The target is a thioredoxin family protein from Lactobacillaceae: MSTIDKTLTLINFENNWCAQCYTQRPIINKISHDFNSYLNVRVVNSDVHPEPAKKYNVYSAPSTILLRDGKIVEKITRFIDQSQLTTLIKYYL

The starting binder is an antibody Fv: VH: QVQLQQWGAGLLKPSETLSLTCAVYGGSVSDYFWSWIRQPPGKGLEWIGEILVEELIFYNPSLKSRVTMSVDTSKNQFSLKVSSVTAADTAVYFCARDENGKYELDVWGKGTTVTVSS VL: QSVLTQPPSASGTPGQRVSISCSGSSSNIGFRNVWWYQQLPGTAPKLLIFDNNKRPSGVPDRFSGSKSGTSASLAISGLRSEDEADYYCAAADNRIDRAVFGTGTKVTVL

Co-folded model of the target and the binder:
């Protein structure tokens, strides 16, 4: 089995006041499972760790960003369904 | 098949800075999240923090003011510094790989015993 | 600080089954998968169970994990003397946004 280079990172931003985050989270969990070999996935609670949201200019939740080699390639500041997010991830793989 | 080798000074005086380094073999330091965990004598495990290159850095809030983590991609290494140590920082310190960013630590270093004299 | 509670000890004779509970909350075990670590004396922790009930390569099938609600359990069947170790559960916690570890259970083989 060849080593997979994980240059793509998904960051999902939540906060403590985000009702739609409960709906988004199962989708993020499914994506993390399905793309386990290709993708780093991190869920961030911006009320605990505000620095990533500030760094990437994310001001609302739920939000999802994709990074490739440390640079933003996608920034979604709204709920995104599994089909849309899967399509987007596959484009950057 | 990723393997970790860690090192650093094991005996410190109060107020000194703890400095530990972890070398990555069989993989790239840029590809994964890397954690530091410590275990005081006879006690459980405490997560110190985690870094993905210099892009994302997460510190345990109780330690955040004293902790710095960094990555040296040219040497394929990552490092931990803890400033202003006291006897409460006496522990075995472990580096570990968080393969997917889910805190699932699948590869561990062998540990570095750090003693802060009283 | 640990937020997952385990019994401090468990024991059995060779061949017996030992179970270790791990009690958490809705912000960790209730939403997130559980891992288990085995720590043999004087060594680093080793991943024993991931994704609640899956074993890494090289871990014998006499180790099994389960999760229900906000609690998890590790079972060791066919207990052997080499299983004498400390066992820790772990999970991510969405409220405090970090890894949390269980308080640890020392398994003694009598």
């Amino acid at each position: 089995m060849s080593t997979i280079d994980k240059t793509l990172t998904l960051i999902n931003f939540e906060n403590n006041w985000c009702a739609q985050c409960y709906t988004q989270r199962p989708i993020i969990n499914k994506i993390s499972h399905d793309f386990n070999s290709y993708l780093n996935v991190r869920v961030v609670n911006s009320d605990v760790h505000p620095e990533p949201a500030k760094k990437y200019n994310v001001y609302s939740a739920p939000s999802t960003i994709l990074l490739r080699d440390g640079k933003i390639v996608e920034k979604i500041t709204r709920f995104i369904d599994q089909s849309q997010l899967t399509t987007l991830i596959k484009y950057y793989l | 098949q990723v393997q970790l080798q860690q090192w650093g000074a094991g005996l410190l005086k109060p107020s000194e800075t703890l400095s530990l380094t972890c070398a990555v073999y069989g993989g790239s330091v840029s590809d994964y999240f890397w954690s530091w965990i410590r275990q005081p004598p006879g006690k459980g495990l405490e997560w110190i923090g985690e870094i993905l290159v210099e892009e994302l850095i997460f510190y345990n809030p109780s330690l955040k003011s004293r902790v710095t983590m960094s990555v040296d991609t040219s040497k394929n290494q990552f490092s931990l510094k803890v400033s202003s140590v006291t006897a409460a920082d006496t522990a075995v310190y472990f580096c570990a790989r968080d393969e997917n960013g889910k805190y699932e630590l699948d590869v561990w270093g062998k540990g570095t015993t750090v003693t802060v004299s009283s | 600080q640990s937020v997952l509670t385990q019994p401090p000890s468990a024991s059995g004779t060779p061949g017996q089954r030992v179970s270790i509970s791990c009690s958490g909350s809705s912000s960790n075990i209730g939403f997130r998968n559980v891992w288990w670590y085995q720590q043999l004396p004087g060594t680093a922790p080793k991943l024993l169970i991931f994704d609640n009930n899956k074993r890494p390569s090289g871990v014998p099938d006499r180790f099994s994990g389960s999760k229900s609600g906000t609690s998890a359990s590790l079972a060791i069947s066919g207990l052997r003397s080499e299983d004498e170790a400390d066992y820790y559960c772990a999970a991510a916690d969405n409220r405090i946004d970090r890894a949390v570890f269980g308080t640890g259970t020392k398994v003694t083989v009598l």

Numbering runs sequentially along each chain, without an antibody scheme. The site centres on the target strand from N40 to N45, flanked by D5 and K6 near the N-terminus and by a loop and helix bearing H49, P52 and K55. All structures and binding outcomes here are computed estimates, and none has been measured. Each variant makes one replacement in the working design, the best so far.

Q: Heavy-chain F33 rests against target N40 and R42. Is F33Y predicted to hurt binding?

A: Yes, predicted binding suffers, so F33 stays. The tyrosine cannot be placed reliably, which leaves the cause uncertain. There may be no room for its hydroxyl.

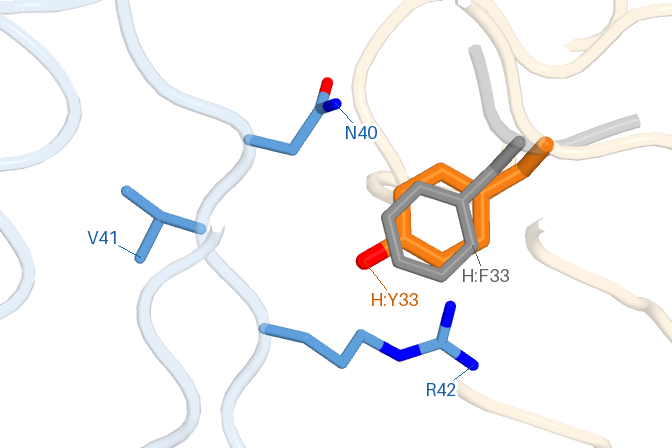
Heavy-chain F33Y is shown with the old side chain gray, the new one orange, and target N40, V41 and R42 blue. These views use one predicted model apiece and draw its polar contacts as dashes; only those that persist from model to model count as bonds in the text.

Q: Light-chain N94 touches target R25 and hydrogen-bonds through its backbone to target N45. Is N94Y an improvement over the working design?

A: No, it is predicted to be on par, and N94 remains. Tyrosine makes the same contacts, suggesting that its ring adds little.

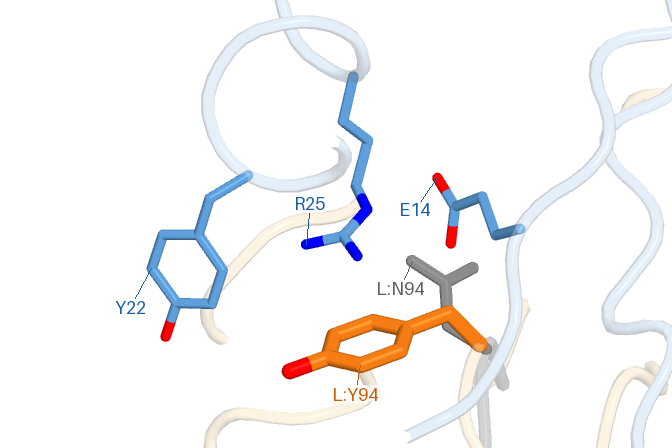
Light-chain N94Y is shown with target E14, Y22 and R25.

Q: The backbone of heavy-chain E99 hydrogen-bonds to target K6. Is E99T positive, negative or null for predicted affinity?

A: Null, most likely, so E99 is kept. Threonine preserves the bond, which needs no particular side chain. Heavy-chain K102 also reaches target S32, without evident benefit.

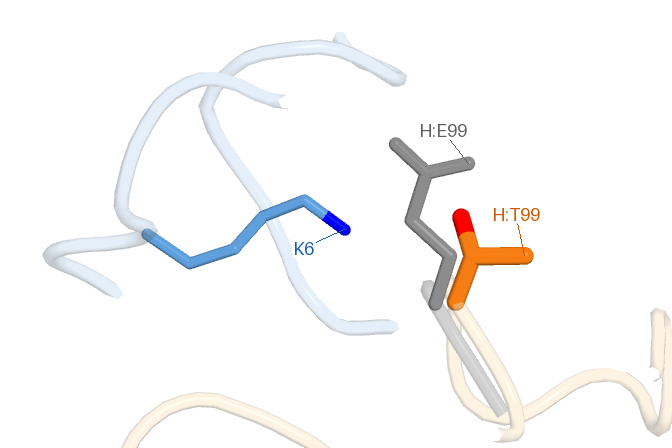
Heavy-chain E99T appears beside target K6.

Q: Heavy-chain L52 only grazes target T9 and N40. Is any binding penalty expected from L52F?

A: None, and no bonus either, so L52 stays. The ring settles against target T9, and nearby contacts shift: heavy-chain E55, for example, leans on target K55 but loses a hydrogen bond to it. Gains and losses may cancel.

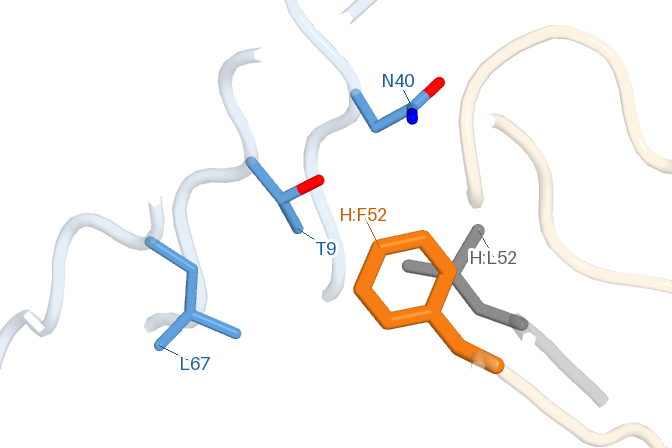
Heavy-chain L52F is shown with target T9, N40 and L67.

Q: Heavy-chain D31 lies near target D5, another negative charge, and its backbone hydrogen-bonds to target N40. If built, would D31S beat the working design?

A: Most likely yes, by the prediction, and D31S is carried forward. Serine keeps that bond, fits against target D5 and K6, and hydrogen-bonds to the K6 backbone. Heavy-chain S28, Y32 and E99 gain bonds to this same stretch, though hydrogen bonds to target N36 and N45 are lost elsewhere. Removing the repulsion probably lets the heavy chain settle against the target's N-terminal loop.

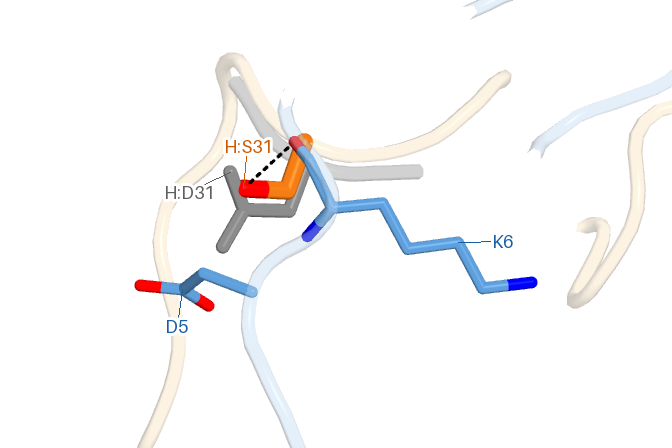
Heavy-chain D31S appears with target D5 and K6.

Q: Heavy-chain G101 makes a backbone hydrogen bond to target R42. Were the binder to carry G101K, how would it fare?

A: It is predicted to do far worse than the working design, which keeps glycine. No dependable geometry emerges for the lysine. A long, positive side chain might crowd the interface or repel target R42.

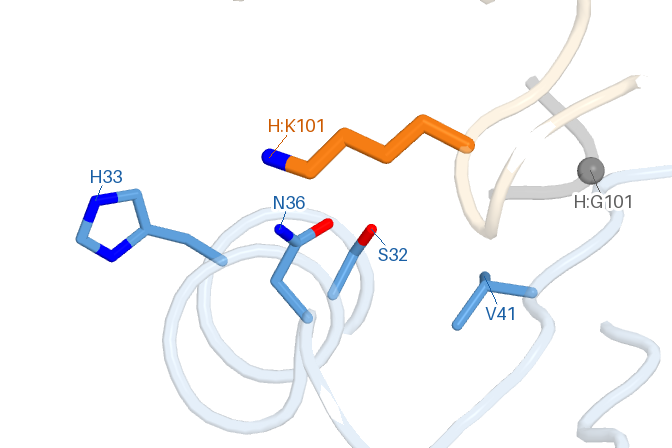
Heavy-chain G101K is shown with target S32, H33, N36 and V41.

Q: Heavy-chain Y32 lies against target S2 and K6 and hydrogen-bonds to the backbone of target I4. Before Y32D is ordered, should we expect it to hurt binding?

A: Yes, modelled binding suffers, and Y32 stays. Aspartate scarcely reaches target K6 and N40, while heavy-chain S28 and S31 lose their bonds to target D5 and K6. The ring probably supports this whole patch, and another negative charge near target D5 may be unwelcome.

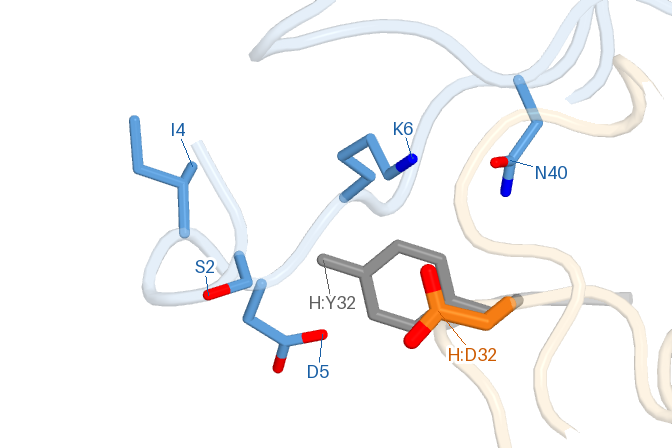
Heavy-chain Y32D appears with target S2, I4, D5, K6 and N40.

Q: Light-chain R98 has no lasting contact with the target. Does R98A improve on the working design?

A: Yes, it is a predicted improvement, and R98A joins heavy-chain D31S. Alanine makes no lasting contact either, so the contacts do not explain the gain. An indirect effect on loop shape or charge is possible.

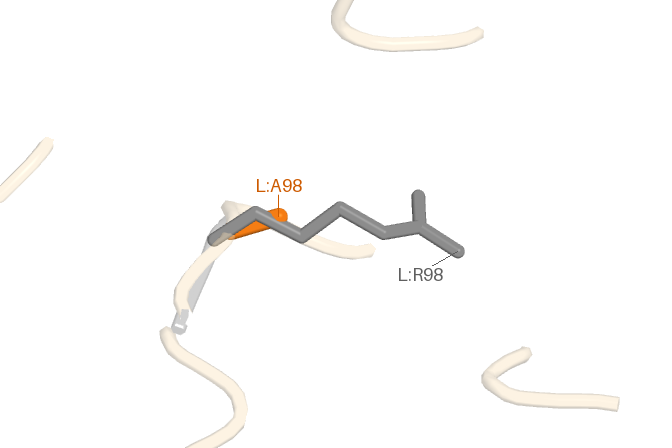
Light-chain R98A is shown with no target residue close enough to draw.

Q: Heavy-chain E55 now just brushes target K55. How does E55D rate for computed affinity: positive, negative or null?

A: Most likely null, and E55 remains. The shorter aspartate sits against target K55 and forms a salt bridge. Such pairs often yield little when water competes for both charges, which may apply here.

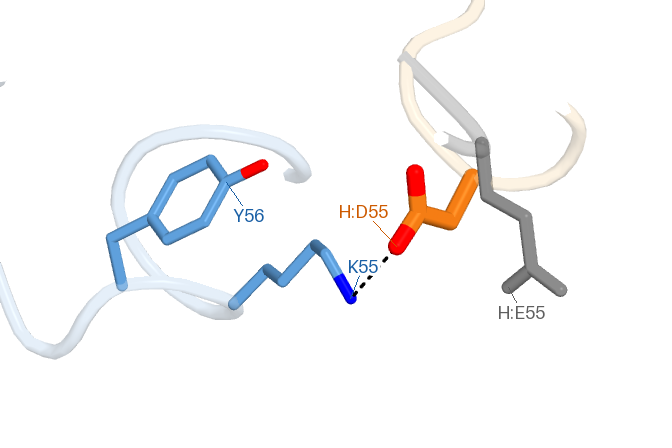
Heavy-chain E55D appears with target K55 and Y56.

Q: Heavy-chain N100 shares a backbone-to-backbone hydrogen bond with target V41. Is there any predicted binding penalty from N100H?

A: Yes, a penalty, so N100 is retained. Histidine keeps that bond and adds one to the backbone of target N36, but heavy-chain S28 and S31 lose their bonds to target D5 and K6. The larger side chain may shift the binder, costing more than it gains.

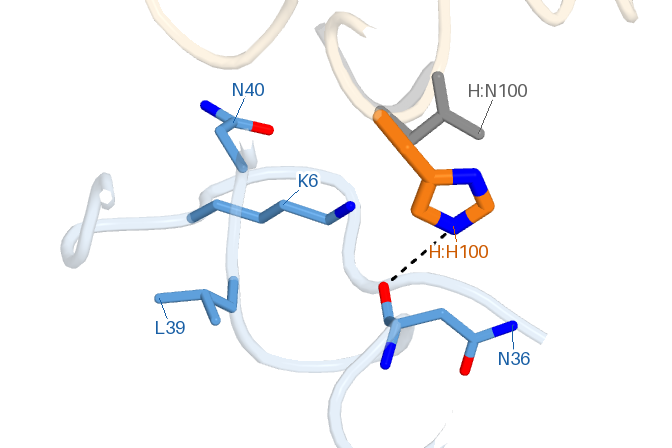
Heavy-chain N100H is shown with target K6, N36, L39 and N40.

Q: Heavy-chain F58 nestles among target R42, V44, H49 and P52. Assuming F58Y were built, would it beat the working design?

A: Probably not; it is predicted to fall far short, and F58 stays. Tyrosine loses target P52 while still touching the others. The patch seems to need a nonpolar ring, and burying a hydroxyl without a partner could explain the large drop.

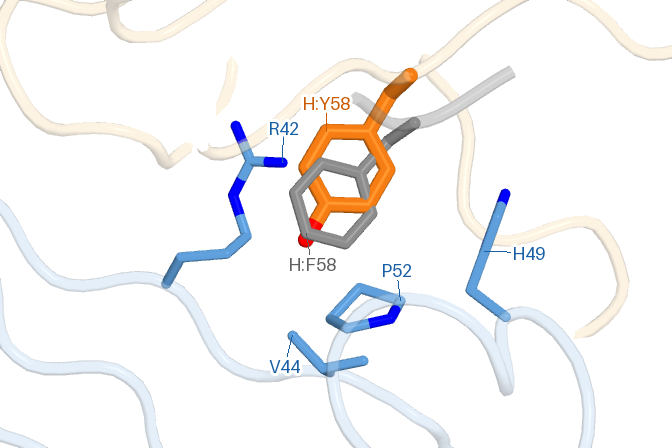
Heavy-chain F58Y appears with target R42, V44, H49 and P52.

Q: Heavy-chain V53 makes no consistent contact with the target. How would a binder carrying V53N compare with the working design?

A: Likely better, according to the computation, so V53N is carried forward. Asparagine only skims target G70, too little to explain the result. A polar side chain may simply suit this edge of the interface.

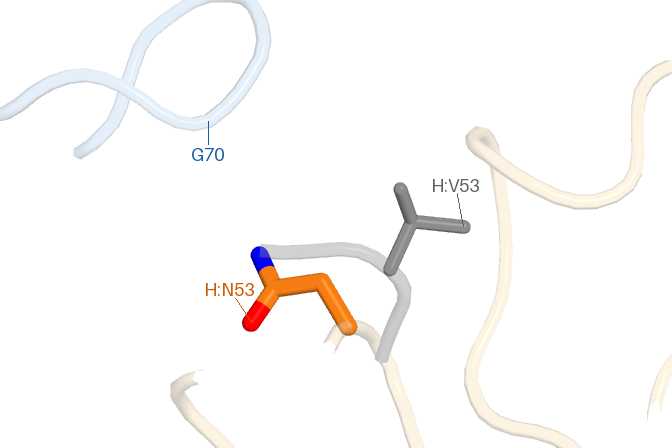
Heavy-chain V53N is shown with target G70.

Q: Heavy-chain N100 still pairs its backbone with that of target V41. Does N100R hurt modelled binding?

A: Yes, it does, and asparagine stays. Arginine preserves the pairing and hydrogen-bonds to target N36. The light chain gains contacts with target Y22 and R42, while heavy-chain K102 loses its bond to target S32. As with histidine, extra bulk may disturb the surrounding fit despite the added contacts.

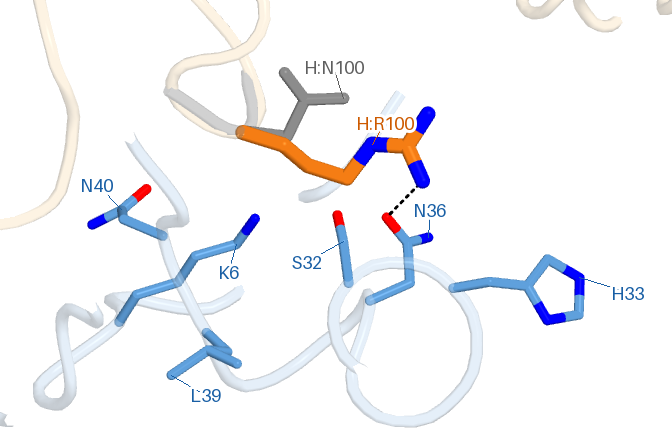
Heavy-chain N100R appears with target K6, S32, H33, N36, L39 and N40.

Q: The ring of heavy-chain F58 still meets target R42, V44, H49 and P52. Is F58D an improvement?

A: No, it is a predicted step backward, so F58 is kept. Aspartate forms a salt bridge with target R42 but gives up the ring's packing. Despite some gains elsewhere, hydrogen bonds to target R42, N45 and H49 disappear. Charge pairing apparently cannot replace a nonpolar fit here.

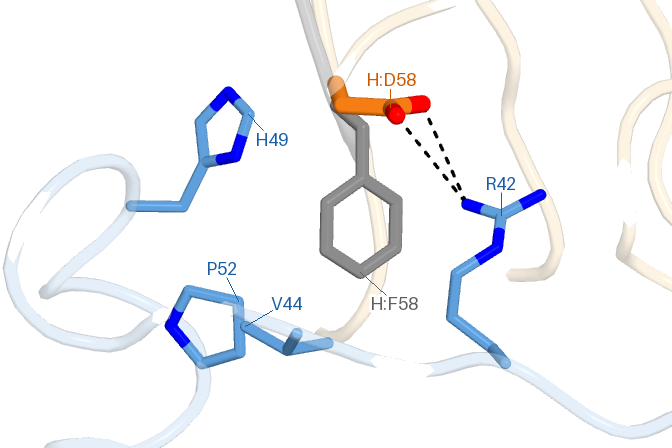
Heavy-chain F58D is shown with target R42, V44, H49 and P52.

Q: Light-chain D97 touches target V44, N45, V48 and H49, hydrogen-bonding to H49 and the N45 backbone. Is D97T positive, negative or null for expected affinity?

A: Null, most likely, and D97 remains. Threonine touches less of this patch but still bonds to target N45 and, through its own backbone, to target H49. With other contacts both gained and lost, either small polar residue seems adequate.

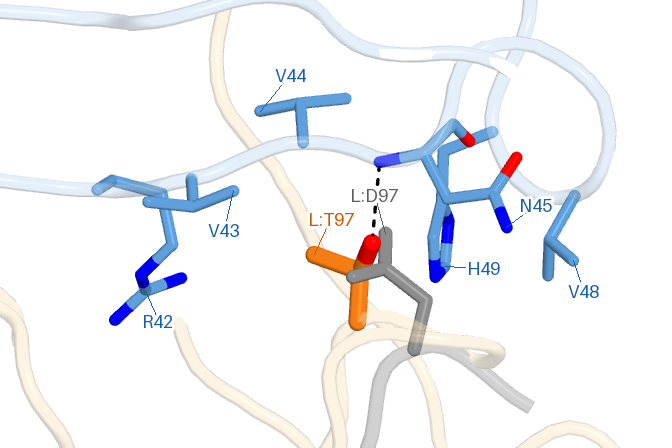
Light-chain D97T appears with target R42, V43, V44, N45, V48 and H49.

The best design in the series combines heavy-chain D31S and V53N with light-chain R98A. Its interface is modelled with confidence, and it is predicted to bind far better than the start.

Its sequence is: VH: QVQLQQWGAGLLKPSETLSLTCAVYGGSVSSYFWSWIRQPPGKGLEWIGEILNEELIFYNPSLKSRVTMSVDTSKNQFSLKVSSVTAADTAVYFCARDENGKYELDVWGKGTTVTVSS VL: QSVLTQPPSASGTPGQRVSISCSGSSSNIGFRNVWWYQQLPGTAPKLLIFDNNKRPSGVPDRFSGSKSGTSASLAISGLRSEDEADYYCAAADNRIDAAVFGTGTKVTVL

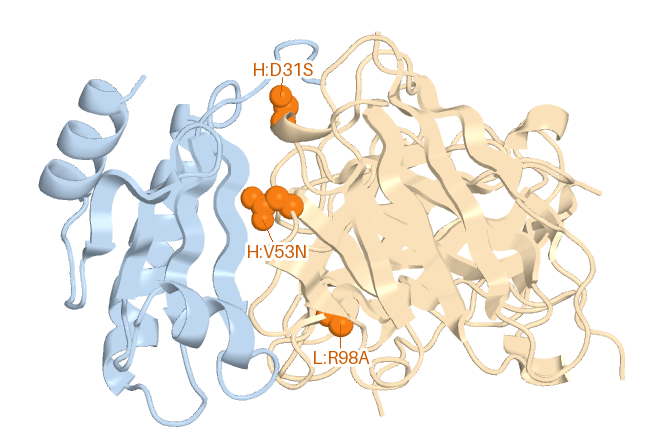
The whole final complex shows the target pale blue, the binder pale orange, and side chains that differ from the start as orange spheres.

The predictions favor a binder that holds both the target's central strand and its N-terminal loop. At the strand, they prefer phenylalanine at heavy-chain 33 and 58, asparagine at heavy-chain 100 and glycine at heavy-chain 101, with heavy-chain E50 and Y103 engaging target R42. At the loop, they favor a small, neutral serine at heavy-chain 31 beside tyrosine at 32. Away from the main contacts, asparagine at heavy-chain 53 and alanine at light-chain 98 are preferred, for unclear reasons.

Heavy-chain 52, 55 and 99 and light-chain 94 and 97 tolerate the replacements tried. The predictions argue against negative charge near target D5, an added hydroxyl at heavy-chain 33 or 58, trading the ring at heavy-chain 58 for a salt bridge, and larger side chains at heavy-chain 100 or 101.